The starting design is an 80-residue minibinder set against an Fe2OG dioxygenase domain-containing protein from the Burkholderia cepacia complex.

Target: MFKRCFARASHVLAETELSRLKEGILNSEYLGPSPLGKEFVNSKGFSIVFRREWIDMVEHRFPYLRPFLDCALFEACNAFYINPLILEGSSRVDPHIDCRLIGNGNVRLIPNLVSILYVDVPRDAVGGSLVLNVGSESEIVVQPERNEIIHFLGNLVHTVTELRTSCMRMSVVCEQYNLADDSLADFPAFSVLTDCRTTPRVAVAT

Starting binder: MKIYKDISDEEFLEKLKQILEKYGDSGDKDQAEFIYDFFKTALKNDIKEVEFELKTKSDKFKEELEELLKSRFKLKVKFE

Backbone model:
């Protein structure tokens, strides 16, 4: 009966919350060339990786994320990979499944779901569509809209088509996991990933 | 057909669970959990407008799900 699912909600944050989120990301000391894989072409960002029990630390260190965490995180999930992502100029994200984390036995972890909040979408943007279930006859093409959240099953192959803009597009991508106890024990308690050589990586010891 | 008036969040979620169990494919529990958790999250955050896309051939499932969801949300739903 259920073949696949995606869900979207509009107007998810108050305008002041969305503005603070955008300003917080733009002014972050961790913002730099994307630490993501080769599929992410011409992007900037950073990543915050944490177990649910450390959410208070994330909110303390990144207070501008609190409204996003409140609206986006699923209660069934216990581990998260949050990626503020900026796409500029001619950028794209090649077809992939999100699986940057390594579990037990060197097996890549596939998130239970992926959530994307579109923080800022420039009016001059051409392309930059999210395509879900790439290469199937039931592809879903999603046009990004400012202050909209998209949730989709983590096992869907997806891409971002080439974006052309004189401005920037900002999103917050969140991979959400429901890990068994032994995999959760190996998941970072709280870590910030950045490729900024002048800014030290910030982590809290477990 | 049921008409839902002034139901609590707990009542909404219980009825949503019942509908998903009644029409759910036993081999596709991840999708049913996704739908349940999505609307639980939307209720928690007082989200009023939602859109989701679902493939189903069951007219009864479409009707029952939409009737429940419309009690709490302004919907844009696509069925295939």
């Amino acid at each position: 009966m259920f073949k696949r699912c995606f869900a979207r909600a509009s107007h998810v944050l108050a305008e002041t919350e969305l503005s603070r989120l955008k300003e917080g990301i733009l002014n972050s000391e961790y913002l730099g060339p994307s630490p993501l894989g080769k599929e992410f072409v011409n992007s900037k960002g950073f990543s915050i990786v944490f177990r649910r029990e450390w959410i208070d630390m994330v909110e303390h260190r990144f207070p501008y994320l609190r409204p996003f965490l409140d609206c986006a995180l699923f209660e069934a999930c216990n581990a998260f990979y949050i990626n503020p992502l900026i796409l500029e100029g001619s950028s794209r994200v090649d077809p992939h499944i999100d699986c940057r984390l390594i579990g037990n036995g060197n097996v890549r972890l596939i998130p239970n779901l992926v959530s994307i909040l579109y923080v800022d979408v420039p009016r001059d943007a051409v392309g930059g569509s999210l395509v879900l279930n790439v290469g199937s006859e039931s592809e879903i093409v999603v046009q990004p809209e400012r202050n909209e959240i998209i949730h989709f099953l983590g096992n869907l192959v997806h891409t971002v088509t080439e974006l052309r803009t004189s401005c920037m597009r900002m999103s917050v991508v969140c991979e959400q996991y429901n890990l068994a106890d032994d995999s959760l024990a190996d998941f970072p308690a709280f870590s910030v990933l950045t490729d900024c050589r002048t800014t030290p990586r910030v982590a809290v010891a477990t | 057909m049921k008409i839902y008036k002034d139901i609590s969040d707990e009542e909404f979620l219980e009825k949503l669970k019942q509908i998903l169990e009644k029409y759910g494919d036993s081999g596709d529990k991840d999708q049913a959990e996704f739908i349940y958790d999505f609307f639980k999250t939307a209720l928690k955050n007082d989200i009023k407008e939602v859109e989701f896309e679902l493939k189903t051939k069951s007219d009864k499932f479409k009707e029952e799900l939409e009737e429940l969801l419309k009690s709490r949300f302004k919907l844009k739903v696509k069925f295939e």

The binder's first strand pairs with the target's backbone at F6 and R8. Its second helix lies alongside, laying F34 and F38 on a largely nonpolar target surface that includes A7 and H151. Every structure and binding effect here is computed, and none is measured. We compare each mutant with the reference, the best design so far.

## Position 24

The binder's G24 sits in a loop, without lasting contact with the target. Does G24Y weaken or strengthen predicted binding?

Neither; it holds steady, and the reference stays. The tyrosine finds no stable partner either, so its ring presumably adds nothing to the interface.

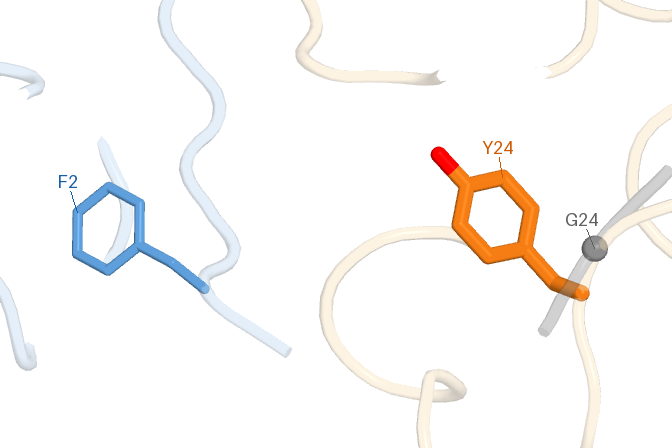
G24Y near the target's F2, with the old side chain gray, the new one orange and target residues blue. Throughout, dashed lines are the polar contacts of just the one model drawn; some don't hold up in repeat predictions, and the text doesn't count them.

## Position 37

D37, in the binder's second helix, leans on the target's F74. Is D37T worth making?

Probably not; binding is predicted to fall, and we leave it behind. Threonine still touches F74, but the binder's F34 loses the target's L153, and its Q31 loses a hydrogen bond. A side chain that branches so near the backbone may subtly unsettle the helix.

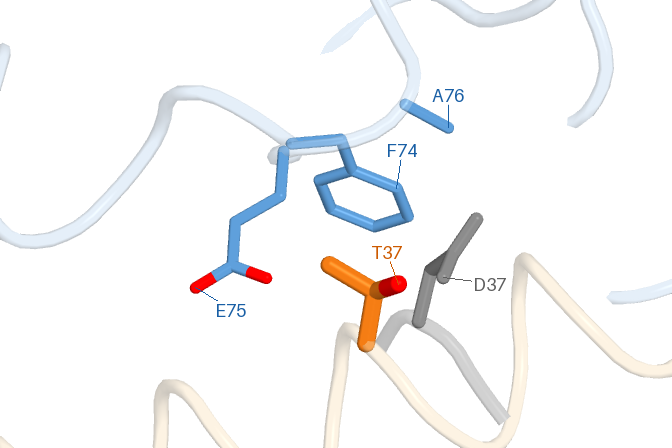
D37T beside the target's F74, E75 and A76.

## Positions 20, 34 and 53

The binder's L20 grazes the target's F2, its F34 nestles among C5, A7, L113 and H151 to L153, and its E53 lies against F6 and I140. Do L20V, F34N and E53K strengthen the modelled hold?

No, predicted binding gets much weaker, and the mutant is dropped. No reliable bound arrangement emerges. Putting a small polar amide in a greasy pocket is a likely cause, though the three replacements cannot be separated.

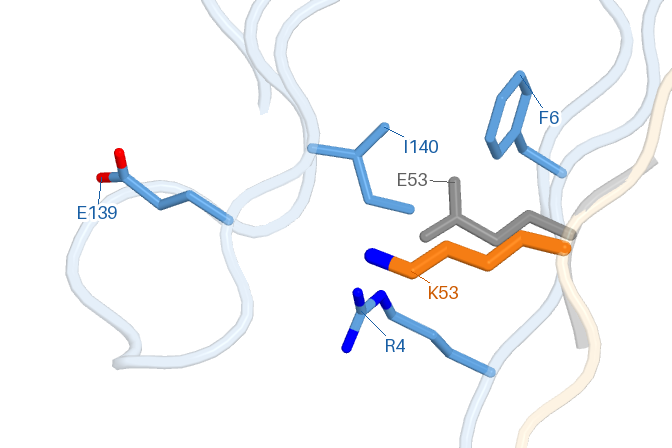
E53K, laid onto the earlier design's pose, with the target's R4, F6, E139 and I140.

## Position 49

E49, in the binder's first strand, only brushes the target's A9 and S10. Will E49D let the binder engage more strongly?

Yes, more strongly in the prediction, and this mutant becomes the reference. D49 makes a backbone hydrogen bond with the target's S10, extending the strand pairing, while the binder's Y23 gains one with the target's M1. The charge is unchanged, so perhaps the shorter side chain lets the strands draw together.

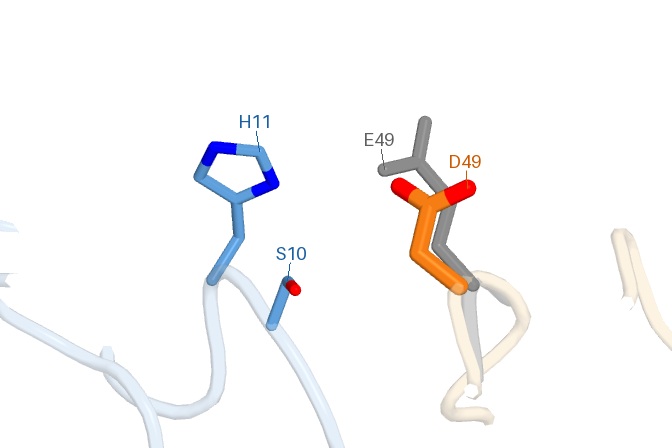
E49D beside the target's S10 and H11.

## Position 45

N45, at the end of the binder's second helix, hydrogen-bonds to the backbone of the target's D70 and touches C71. Does N45Q weaken or strengthen predicted binding?

It weakens it sharply, so asparagine stays. Glutamine keeps both interactions, and the local contacts do not explain the drop. Its extra length may nudge the binder, whose I47 loses the target's V12 and whose Y23 loses its bond to M1.

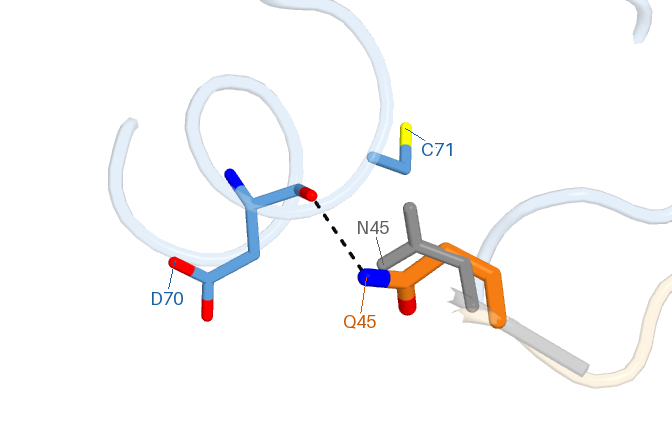
N45Q with the target's D70 and C71.

## Positions 20, 34 and 49

The binder's L20 now rests on the target's F2, its F34 fills the pocket, and its D49 pairs with S10. Are L20P, F34L and D49E worth making together?

Probably not; a steep fall in binding is predicted, and none is kept. The binder shifts: P20 leaves F2, L34 retains only L113 and L153, and E49 loses the S10 bond. Proline disrupts helices and leucine covers less surface than phenylalanine, so all three could contribute.

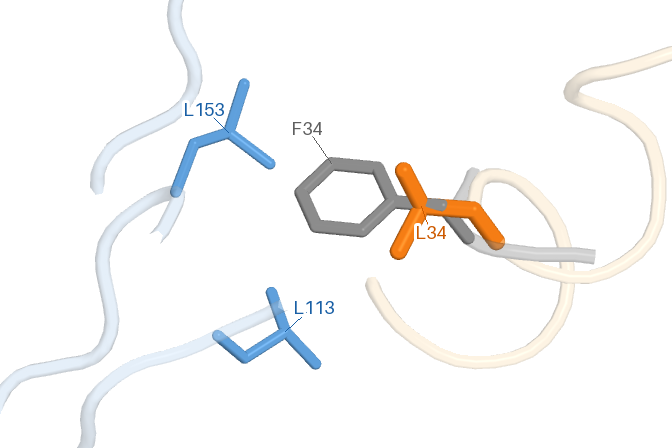
F34L with the target's L113 and L153, the old binder laid onto the new pose.

## Positions 11, 30 and 41

The binder's E11, in the first helix, has no regular target partner. In the second helix, D30 skims the target's L153 and T41 touches F74. Do E11Q, D30E and T41I strengthen the modelled hold?

Yes, predicted binding strengthens, and all three enter the reference. Q11 remains uninvolved, E30 reaches L153, and I41 spans C71 and F74. The binder's F34 also gains F74, and its D37 bonds to the backbone of the target's A76. Better nonpolar coverage plausibly helps, but no single replacement can claim the gain.

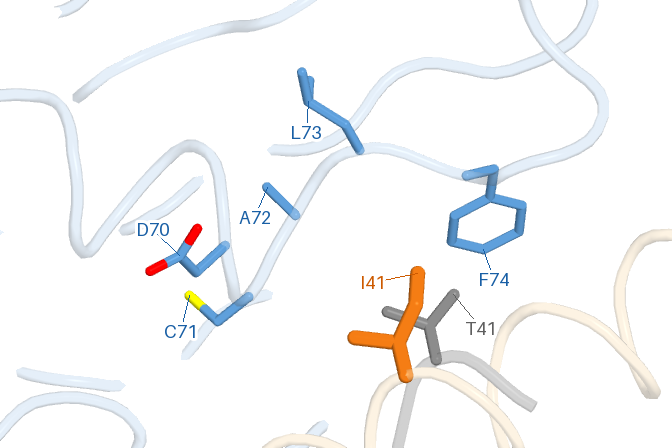
T41I against the target's D70, C71, A72, L73 and F74.

## Position 50

V50, in the binder's pairing strand, lightly touches the target's R8 and A9. Will V50I let the binder engage more strongly?

No, far less strongly in the prediction, and valine stays. Isoleucine grazes only R8, and the binder's F38 loses contact with that residue. These modest changes hardly explain so large a fall; there may be no room for another carbon.

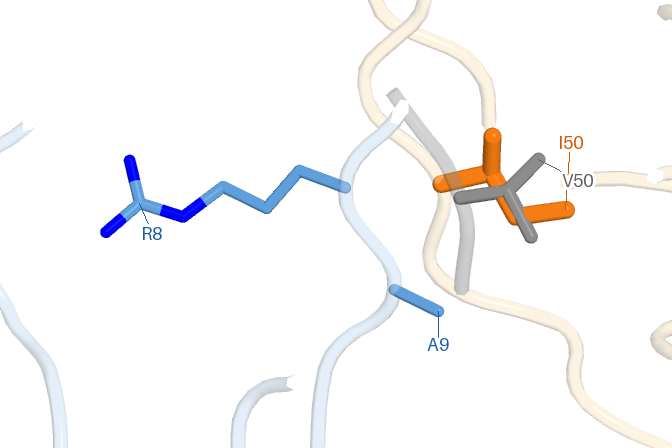
V50I beside the target's R8 and A9.

## Positions 6, 52 and 53

The binder's loop residue D6 has no lasting target contact, and its F52 brushes the target's F6 and A7. Its E53 pairs with F6 and forms a salt bridge with R4. Do D6G, F52L and E53I weaken or strengthen predicted binding?

They strengthen it, giving us a new reference. G6 and L52 make much the same contacts as before. I53 gives up the salt bridge, keeps the backbone bond and lies against both F6 and I140. Isoleucine suits strands and nonpolar neighbours, making it a plausible but unproven source of the gain.

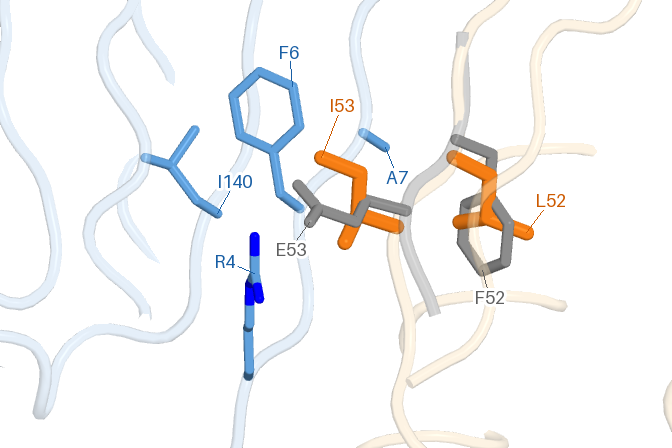
E53I and F52L with the target's R4, F6, A7 and I140.

## Positions 33, 45 and 51

The binder's E33 skims the target's A76, its N45 bonds to D70, and its E51 holds R8 by both backbone and salt bridge. Is there a case for E33Q, N45D and E51K?

Probably not; binding is predicted to fall heavily, so the reference stands. Q33 settles against A76, but D45 loses the hydrogen bond and K51 the salt bridge. Aspartate lacks asparagine's hydrogen-bond donor, and lysine shares arginine's charge, so either could be responsible.

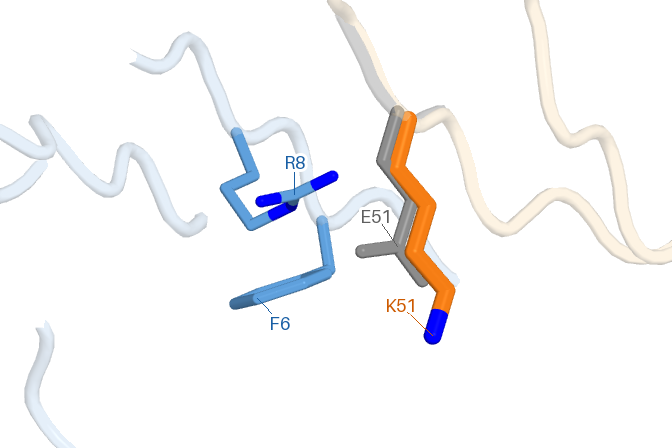
E51K with the target's F6 and R8.

## Position 80

E80, ending the binder's second strand, forms a salt bridge with the target's R4. Does E80I strengthen the modelled hold?

No, predicted binding stays roughly where it was, and we keep E80. Isoleucine loses the bridge and merely grazes the target's S138, suggesting that this charge pair contributes little.

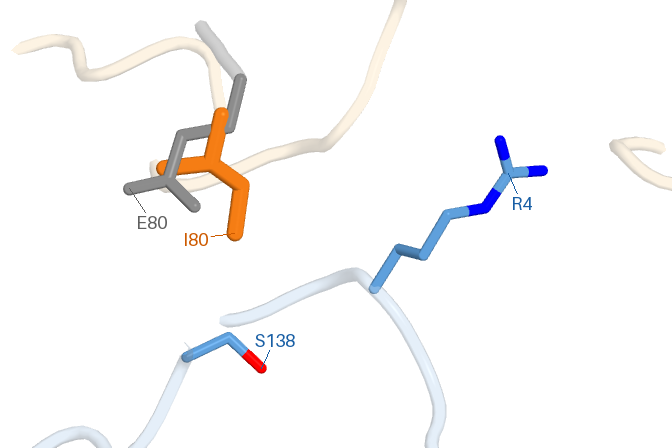
E80I with the target's R4 and S138.

## Positions 34, 38 and 51

The binder's F34 occupies its pocket, its F38 covers the target's A7 to A9 and H151, and its E51 bridges to R8. Will F34Y, F38L and E51K let it engage more strongly?

No, much less strongly in the prediction, and the mutant is set aside. Y34 touches only the target's F74, N112 and L153, L38 keeps only A7, and K51 puts positive charge beside R8. The pocket may have no place for a hydroxyl, but lost packing and repulsion could equally explain the fall.

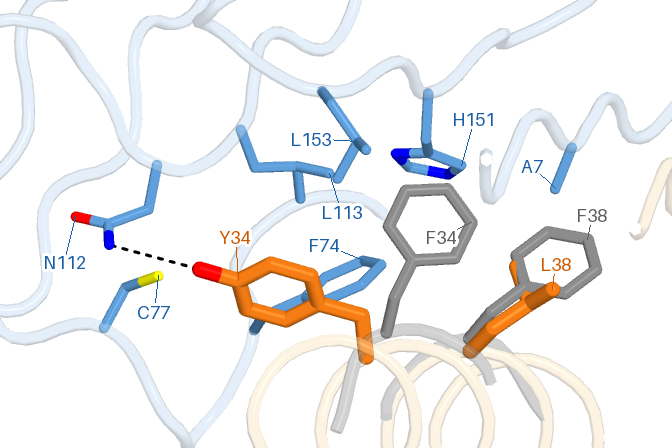
F34Y and F38L among the target's A7, F74, C77, N112, L113, H151 and L153.

## Positions 31, 40 and 80

The binder's Q31 brushes the target's R4 and C5, while its K40 and E80 form salt bridges with E75 and R4, respectively. Do Q31M, K40S and E80I weaken or strengthen predicted binding?

Neither; it is steady, as is the reference. M31 rests against the target's F2 and C5, while S40 and I80 lose contact. The bridges may matter little, or the methionine may offset their loss.

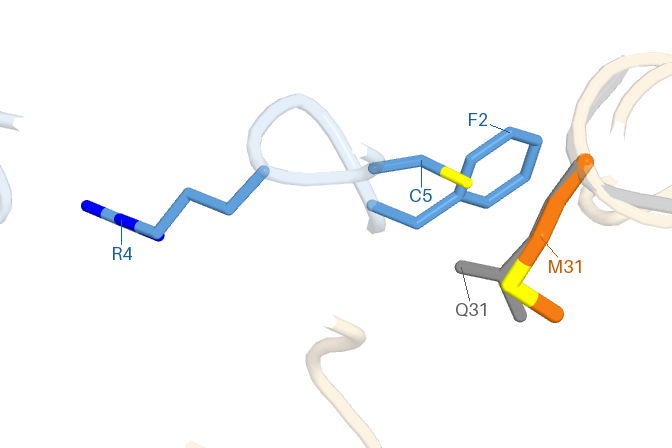
Q31M with the target's F2, R4 and C5.

## Positions 34, 41 and 49

The binder's F34 sits in its pocket, its I41 spans the target's C71 and F74, and its D49 pairs with S10. Are F34L, I41L and D49N worth a try?

Probably not; a large loss of binding is predicted, and none goes forward. L41 adds the target's A72 and N49 keeps the backbone bond, but L34 reaches only F152 and L153. An underfilled pocket is the likeliest reading, though the other replacements may share in the loss.

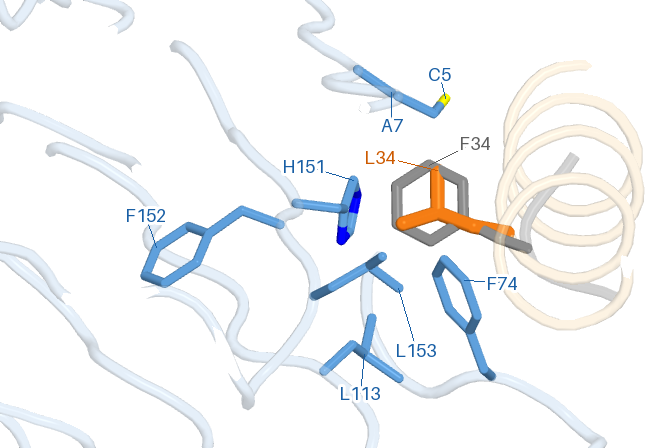
F34L among the target's C5, A7, F74, L113, H151, F152 and L153.

## Positions 33, 34 and 51

The binder's E33 lies just within reach of the target's A76, with F34 in the pocket and E51 bridging to R8. Do E33Y, F34L and E51R strengthen the modelled hold?

No, predicted binding gets weaker, and the reference remains. Y33 leans on A76, and L34 keeps C5, F74, H151 and F152 but misses the rest of the pocket. R51 brings like charge next to R8. Thinner packing and repulsion probably outweigh the tyrosine's contact.

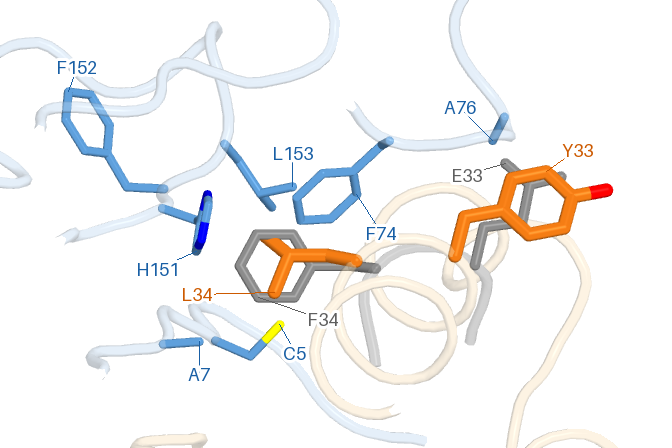
F34L and E33Y with the target's C5, A7, F74, A76, H151, F152 and L153.

## Position 44

K44, in the binder's second helix, has no persistent target contact. Will K44R let the binder engage more strongly?

No, about as strongly in the prediction, so lysine stays. Arginine forms a salt bridge with the target's E75, but competition from water may leave little net benefit.

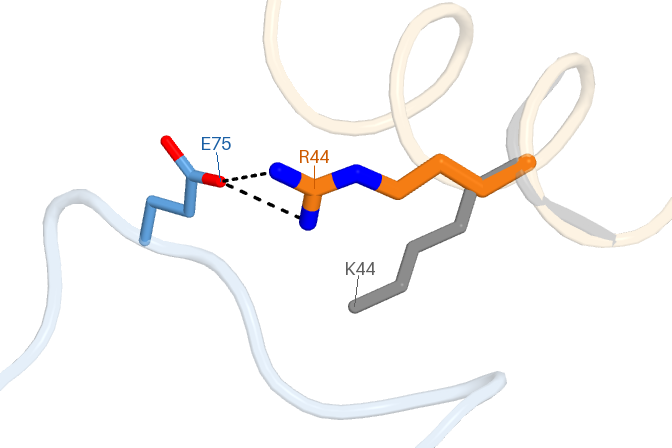
K44R with the target's E75.

## What the target asks of a binder

The best design carries D6G, E11Q, D30E, T41I, E49D, F52L and E53I. It is predicted to bind far better than the start, with a confidently modelled interface.

Final binder: MKIYKGISDEQFLEKLKQILEKYGDSGDKEQAEFIYDFFKIALKNDIKDVELILKTKSDKFKEELEELLKSRFKLKVKFE

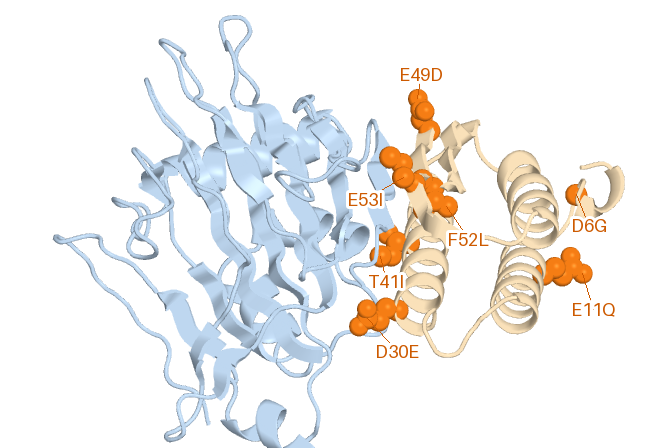
The final complex, target pale blue and binder pale orange, with side chains that differ from the start as orange spheres.

The predictions favor a nonpolar helix face beside a closely paired strand. On the binder's helix, they favor phenylalanine at 34 and 38 for the surface around the target's A7 and H151, and isoleucine at 41 for C71 and F74. Every mutant lacking F34 fares worse, although each carries other replacements too. They also favor aspartate at 37 and the short amide of N45 against the target's D70 backbone.

Along the binder's strand, they favor the short D49 opposite the target's S10, the compact V50, an acidic E51 facing R8 and a nonpolar I53 over F6 and I140. The preferences at 38, 41, 51 and 53 likewise rest on combined replacements.

They argue against threonine at 37, lengthening 45 or 50, smaller or more polar residues at 34, and positive charge at 51. Adding a salt bridge at 44 or removing one at 80 leaves predicted binding about the same, suggesting that close fit matters more here than peripheral charge pairs.